# Design review: a minibinder for a Bacteroides AAA-ATPase-like domain-containing protein

Target sequence: MGNETPEATTMVAYLFYDIQNGDMDSALRRLQTFLSTIPYCENTKYEGHYQQLFYVIFSLLNYYVDIEVRTPRGRVDVVLRTKTTLYVMELKLDKTAGEAMEQINLKNYPERFALCGLPVVKVAINFDSERGTIEDWEIEKG

Starting binder sequence: MSRRRRRRRRDEALEKITSYLNLPRLRSVVRRLRRRIAASSGADRVIYEILLEAVLEIIDFKEAHQ

This is the structural model for those sequences.
Amino acid sequence: MGNETPEATTMVAYLFYDIQNGDMDSALRRLQTFLSTIPYCENTKYEGHYQQLFYVIFSLLNYYVDIEVRTPRGRVDVVLRTKTTLYVMELKLDKTAGEAMEQINLKNYPERFALCGLPVVKVAINFDSERGTIEDWEIEKG
Amino acid sequence: MSRRRRRRRRDEALEKITSYLNLPRLRSVVRRLRRRIAASSGADRVIYEILLEAVLEIIDFKEAHQ
């Protein structure tokens, strides 16, 4: 890891800033780059790894993160509530962001979201198990 | 000279982008990271250790620029 602490500090600070300002696209680009620098290992081949990783990272960046949120239509992988936005996230491994977005649309009516009062933004993320990082994502408002 | 100039620019940028973060919140993040590290291995542990160092540096930065 050498002399990467100053770069990681800047990355973490900008992640906090991007999420606070509702710029999920920039935040995901930073995470994609950051994760690409981490040595590959066996646990990167499980979808649950990325779900827990996102939970930890986003919980560090914002207090209001829930995972595996149960709804009448199923379970949402990650819910992130900022001051301005409720993000509903679906994570897939070695699939496509489009497949993840379709799953959000099937599950996206939890009673809790209806009472939130914040705009809902859908985030579909696909990970590449061989590279250990984000492959692609789609973000849809509404 | 050039090094001092880049450091000042970095400090100014870092101050701006962390201005909304408060020390109690950041210290809570440190506590959560330490617990996660103790329960982690492999890539997870590496990631969390890097994040911990970054948050500790943000705390140090904010304490020095209060």

The site on this Bacteroides protein is largely helical. Helix 1 of the 66-residue binder lies against target A13, Y14, F16 and Y17, and helix 2 follows the target from Q52 to L60. Helix 3 covers hydrophobic target residues, including F34, I38 and L53, and reaches target A8, T9 and V12.

All structures and effects described here are computed predictions of the interface, not measurements. Each candidate carries one mutation to the parent sequence, the best design at that point.

## L21->E

Binder L21, in the loop after helix 1, rests against target F16. With glutamate here, predicted binding is about unchanged, and the parent sequence stays.

E21 has no steady partner, and the binder shifts. Its I17 loses target A13, Y14 and Y17, while its R6 and R9 gain backbone hydrogen bonds to the two tyrosines. These gains may offset the losses.

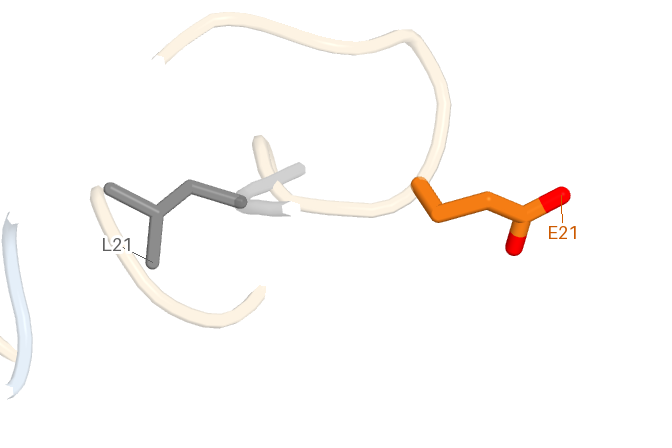
L21->E, with the old binder laid onto the new pose, the old side chain gray and the new one orange; target residues, blue in close-ups, are too distant to be drawn. Dashes in these pictures mark polar contacts in a single prediction; some don't hold up in repeat predictions, and the text doesn't count them.

## L33->M

Binder L33 in helix 2 touches target L60. The L33->M variant is predicted to be a weaker binder than the parent sequence.

Methionine reaches both target V56 and L60, but binder I58 loses target T9. The longer, more flexible chain may fit less well than branched leucine despite its added reach.

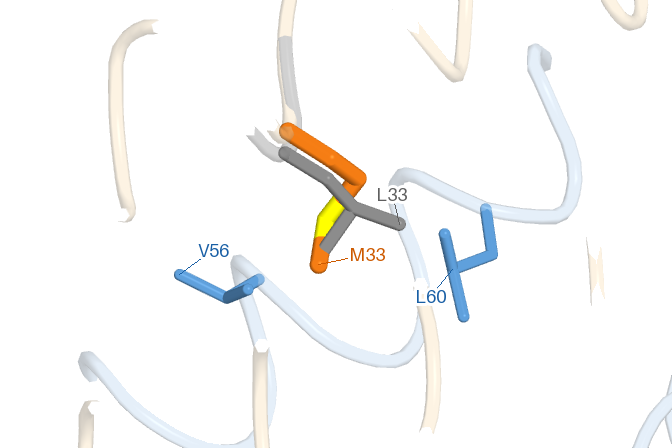
L33->M beside target V56 and L60.

## L51->Y

Binder L51 in helix 3 sits against target F34. In the L51->Y variant, modelled recognition of the target is poorer.

Tyrosine leaves target F34 for V12, F16 and L60. Its bulky ring and polar hydroxyl probably suit this hydrophobic patch less well than leucine does.

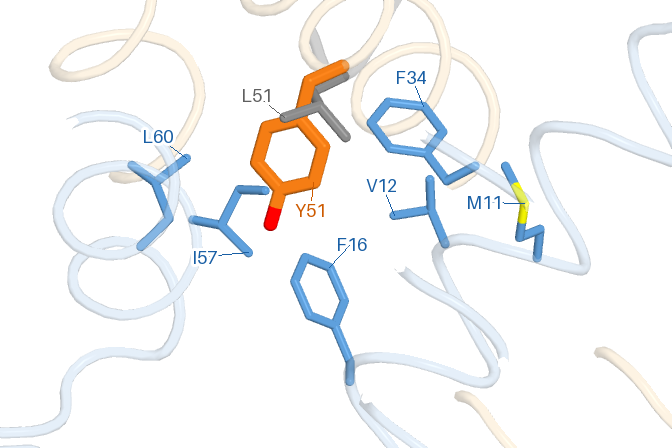
L51->Y among target M11, V12, F16, F34, I57 and L60.

## A54->V

Binder A54 in helix 3 faces target A8, T9 and V12. Predicted binding improves after A54->V, and this candidate becomes the parent sequence.

Valine keeps the same partners and probably fills the space between them more fully. The pose also shifts: binder R10 and L14 gain target T9, and binder A13 meets target Y14. Binder I17 loses that tyrosine, and binder Y20 and R32 lose hydrogen bonds to the target backbone at F16 and S59. The benefit may therefore owe something to repositioning as well.

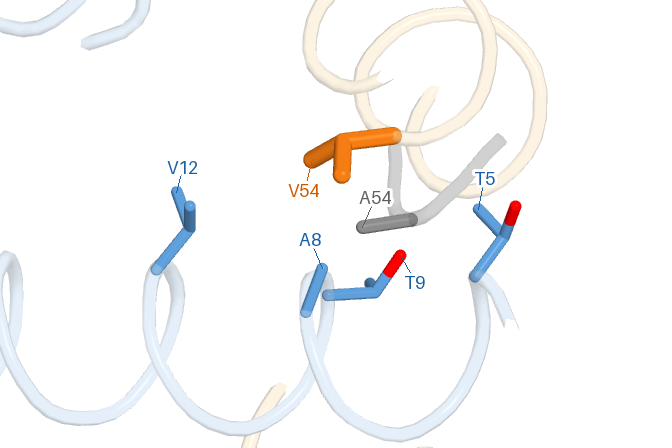
A54->V with target T5, A8, T9 and V12.

## E57->D

Binder E57 in helix 3 touches target T5 and T9 and hydrogen-bonds to the latter. The E57->D variant is expected to bind much like the parent sequence and is not kept.

Aspartate loses target T5 but preserves the hydrogen bond, suggesting that either length of acidic side chain serves. Elsewhere, binder R36 gains target V56, and binder R25 loses its packing against target S59.

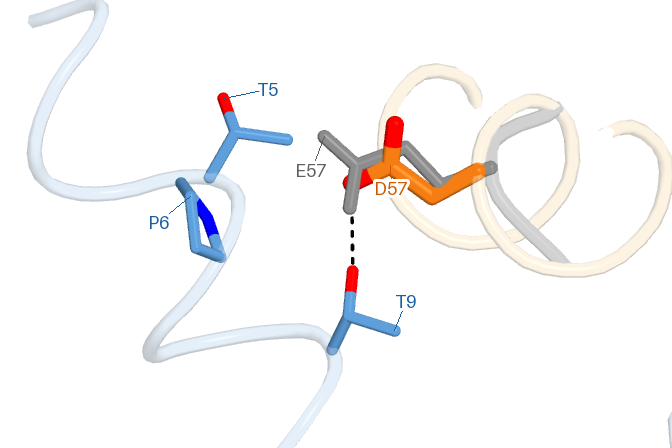
E57->D near target T5, P6 and T9.

## R36->I

Binder R36 in helix 2 lies against target Q52 and hydrogen-bonds to it. In the R36->I variant, predicted recognition is better, so the mutation joins A54->V in the parent sequence.

Isoleucine still touches target Q52, without the hydrogen bond. On helix 3, binder D44 gains contact with target C41 and a hydrogen bond to the backbone of target N43, while binder I47 meets target F34. A compact, uncharged side chain may let that neighbouring helix settle closer, outweighing the lost bond.

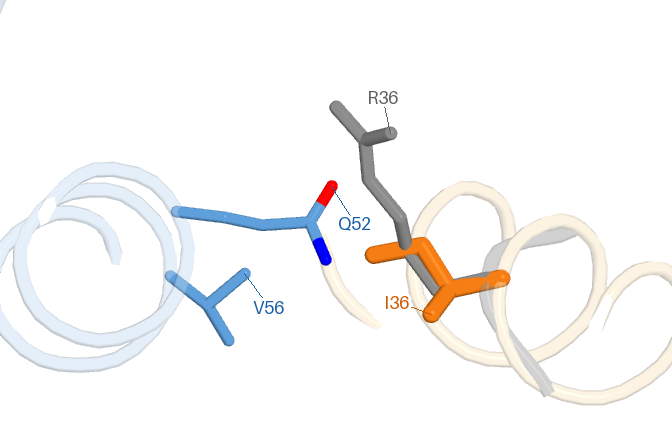
R36->I beside target Q52 and V56.

## A13->H

Binder A13 in helix 1 contacts target Y14. Computed binding is reduced after A13->H.

Histidine keeps the contact and adds a hydrogen bond to the tyrosine. However, binder L14, K16 and I17 lose target T9, Y14 and A13, respectively. The larger ring seems to gain its bond at the expense of packing along the helix.

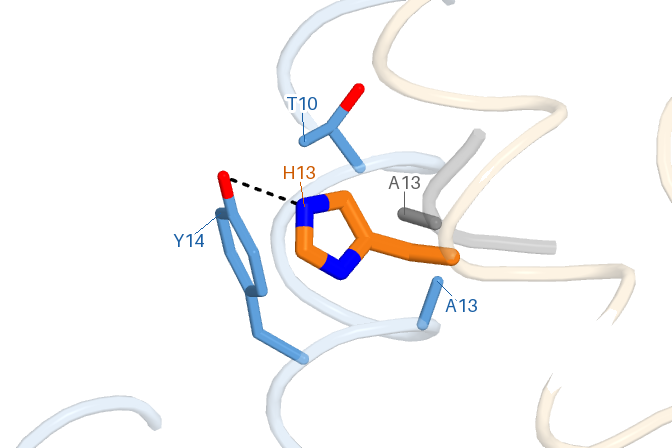
Binder A13->H with target T10, A13 and Y14.

## I17->R

Binder I17 in helix 1 nestles among target A13, F16, Y17 and Q20. The I17->R variant is predicted to be a far weaker binder than the parent sequence.

Arginine touches target A13, Y14 and Y17 but leaves F16 and Q20. Binder R10, A13 and L14 also lose contacts. A long, charged chain probably cannot settle into this largely nonpolar patch and disturbs the helix around it.

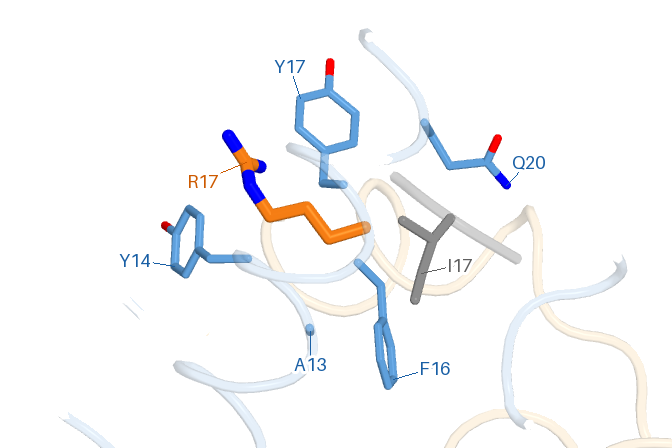
I17->R among target A13, Y14, F16, Y17 and Q20.

## I17->V

The same binder isoleucine, touching target A13, F16, Y17 and Q20, now becomes valine. Modelled recognition is essentially intact, and the parent sequence keeps I17.

Valine holds target F16 and Y17 while giving up A13 and Q20. Read alongside the arginine result, this suggests that hydrophobic contact with the two aromatic residues matters more than the full reach of isoleucine.

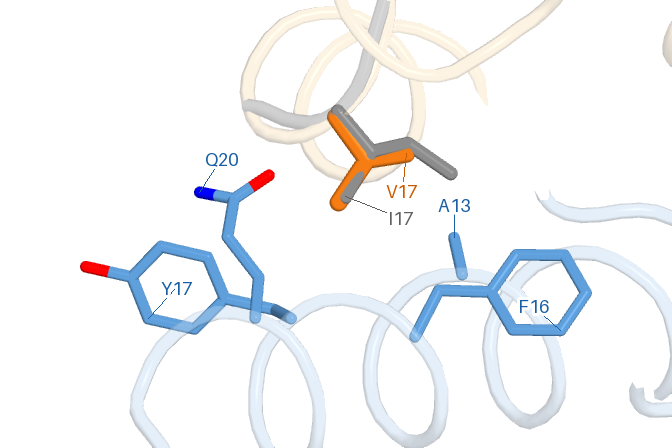
I17->V with target A13, F16, Y17 and Q20.

## L21->H

In the current parent sequence, binder loop residue L21 only grazes target L60. Predicted binding falls after L21->H.

Histidine finds no lasting contact, and helix 1 changes partners. Binder R9 gains target Y17, binder R10 trades target T9 for T10, and binder A13 and L14 lose target Y14 and A13. The cost may be indirect, since glutamate also lacks a partner here yet is tolerated in the starting design.

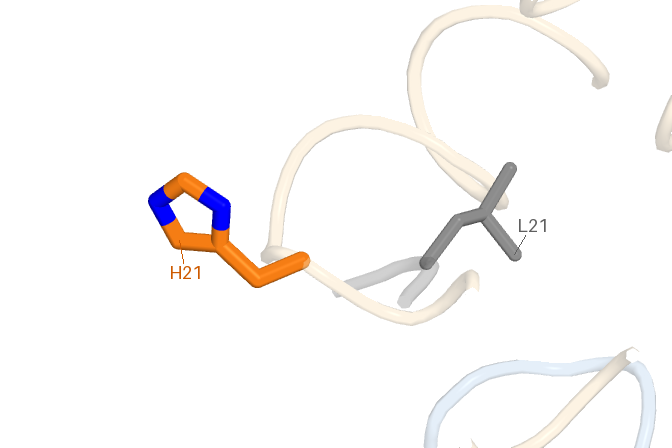
L21->H, with the old binder laid onto the new pose and no target residue near enough to draw.

## V29->T

Binder V29 in helix 2 leans on target S59 and L60. The V29->T variant shows no clear difference in predicted binding and is not carried forward.

Threonine retains only target L60. It has nearly the shape of valine, which may explain why its hydroxyl is tolerated.

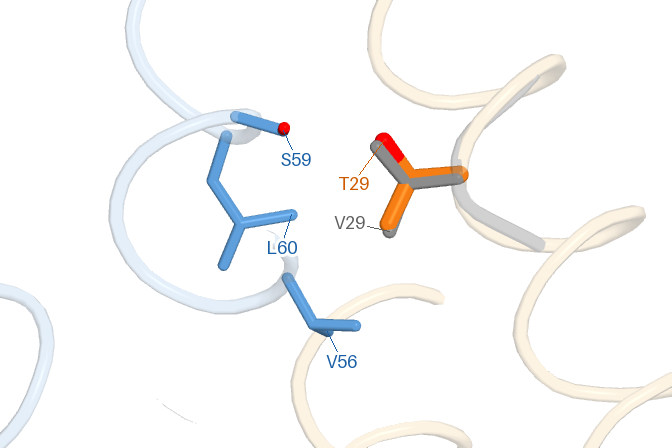
V29->T near target V56, S59 and L60.

## R9->F

Binder R9 in helix 1 makes only glancing contact with target T10. In the R9->F variant, computed recognition is about the same, so arginine stays.

Phenylalanine is just as loosely engaged with that threonine. The position appears too peripheral for an aromatic ring to find useful surface.

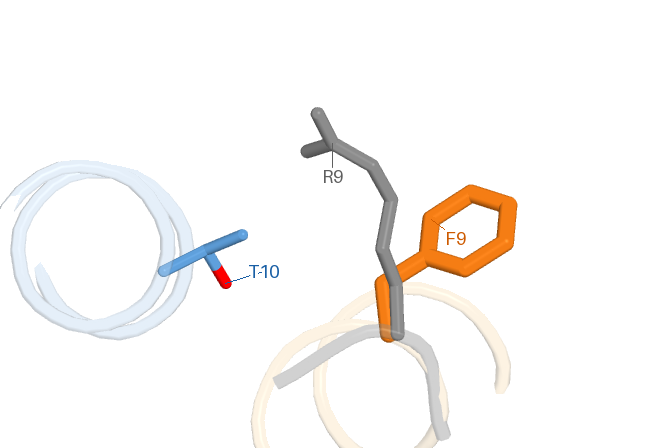
R9->F beside target T10.

## R25->H

Binder R25 in helix 2 touches target S59 and hydrogen-bonds to the target backbone at S59, L61 and Y63. Predicted binding is little changed after R25->H, and the mutation is not kept.

Histidine keeps the bonds to target S59 and L61 but not Y63, while binder R32 gains one to target Y55. A shorter hydrogen-bond donor seems adequate, perhaps helped by that new bond.

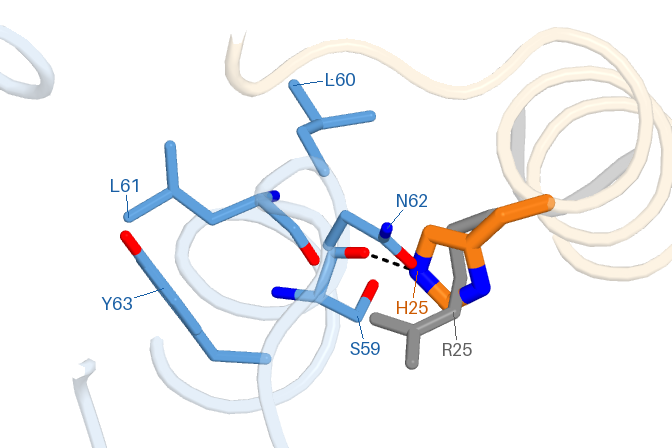
R25->H with target S59, L60, L61, N62 and Y63.

## L21->F

Binder L21, the loop residue that brushes target L60, now becomes phenylalanine. This variant is expected to bind about as well as the parent sequence, which keeps leucine.

The ring reaches target F16 without evident benefit. Across glutamate, histidine and phenylalanine, direct contact at this position does not explain the outcomes.

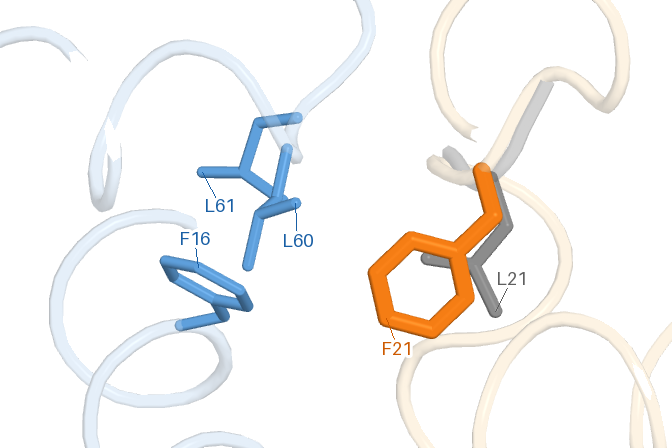
L21->F near target F16, L60 and L61.

## I58->F

Binder I58 in helix 3 scarcely reaches target T9. In the I58->F variant, modelled recognition holds level, and the parent sequence stands.

Phenylalanine spreads across target T9, V12, A13 and F16, but binder L14 loses target A13 and binder Y20 loses target Y63. The ring may simply exchange existing packing for new packing.

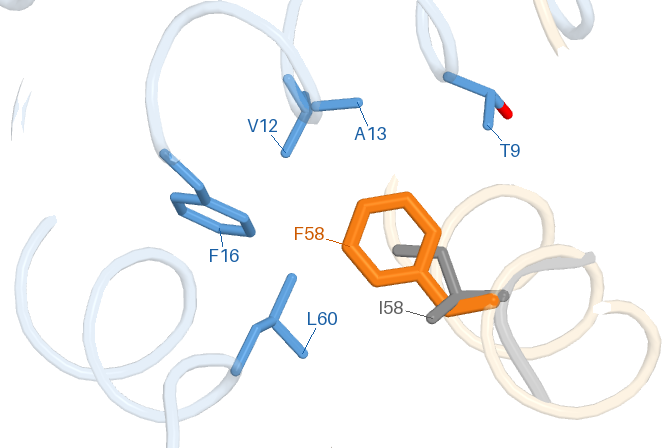
I58->F among target T9, V12, A13, F16 and L60.

## N22->D

Binder N22, in the loop after helix 1, contacts target N62. Computed binding is about unchanged after N22->D, so asparagine remains.

Aspartate is similar in size and makes the same contact, suggesting that a negative charge matters little here.

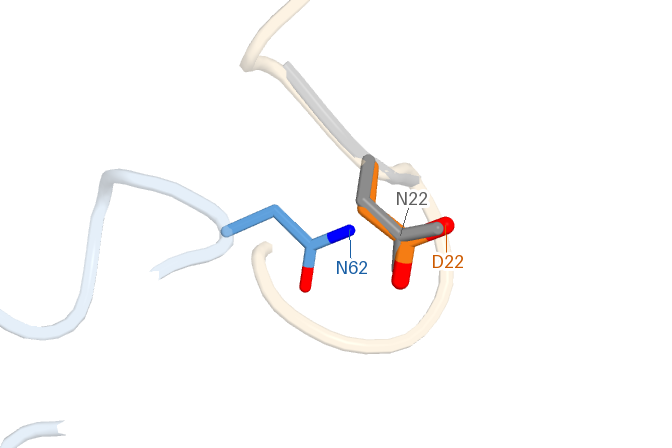
N22->D beside target N62.

## V55->I

Binder V55 in helix 3 rests on target L60. The V55->I variant is predicted to bind much like the parent sequence and is not adopted.

Isoleucine keeps that partner, and binder A13 gains target T10. There appears to be room for the extra carbon but little reward for it.

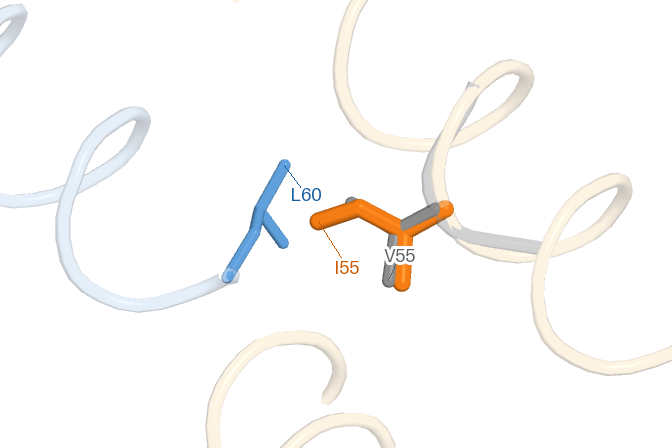
V55->I against target L60.

## R36->I/A54->V

The best design overall carries R36->I/A54->V. Its predicted binding is far better than that of the starting design, and its interface is modelled with confidence.

Final binder sequence: MSRRRRRRRRDEALEKITSYLNLPRLRSVVRRLRRIIAASSGADRVIYEILLEVVLEIIDFKEAHQ

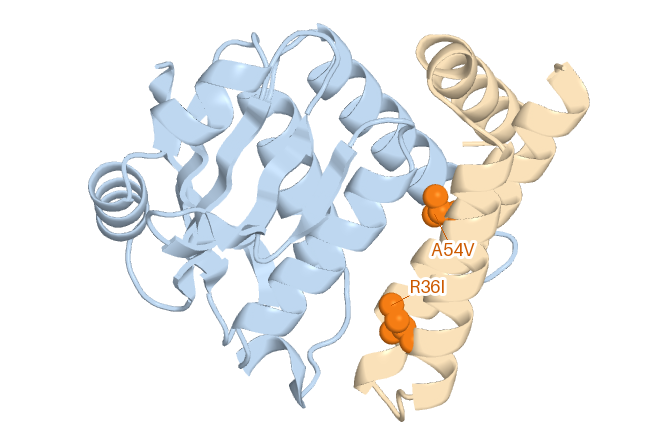
The whole final complex, with the target pale blue, the binder pale orange and the R36->I/A54->V side chains as orange spheres.

## What the target wants from a binder

The predictions favor branched, medium-sized hydrophobic side chains at the main contacts. The gains come from binder V54 against target A8, T9 and V12, and binder I36 beside target Q52. They also favor isoleucine or valine at binder position 17 against target F16 and Y17, leucine at 51 against target F34, leucine at 33 by target V56, and a small alanine at 13 facing target Y14. Binder I47, Y48 and I50 add to the modelled interface but are untested.

Polar contacts allow some latitude. Glutamate or aspartate at binder position 57 bonds to target T9, and arginine or histidine at 25 bonds to the target backbone around S59 and L61. The substitutions tried at binder positions 9, 22, 29, 55 and 58 make little predicted difference.

The predictions argue most strongly against arginine at binder position 17, and also against histidine at 13 or 21, methionine at 33 and tyrosine at 51. They favor side chains that fit while preserving the packing of their neighbours, since an added contact or hydrogen bond does not by itself ensure better modelled binding.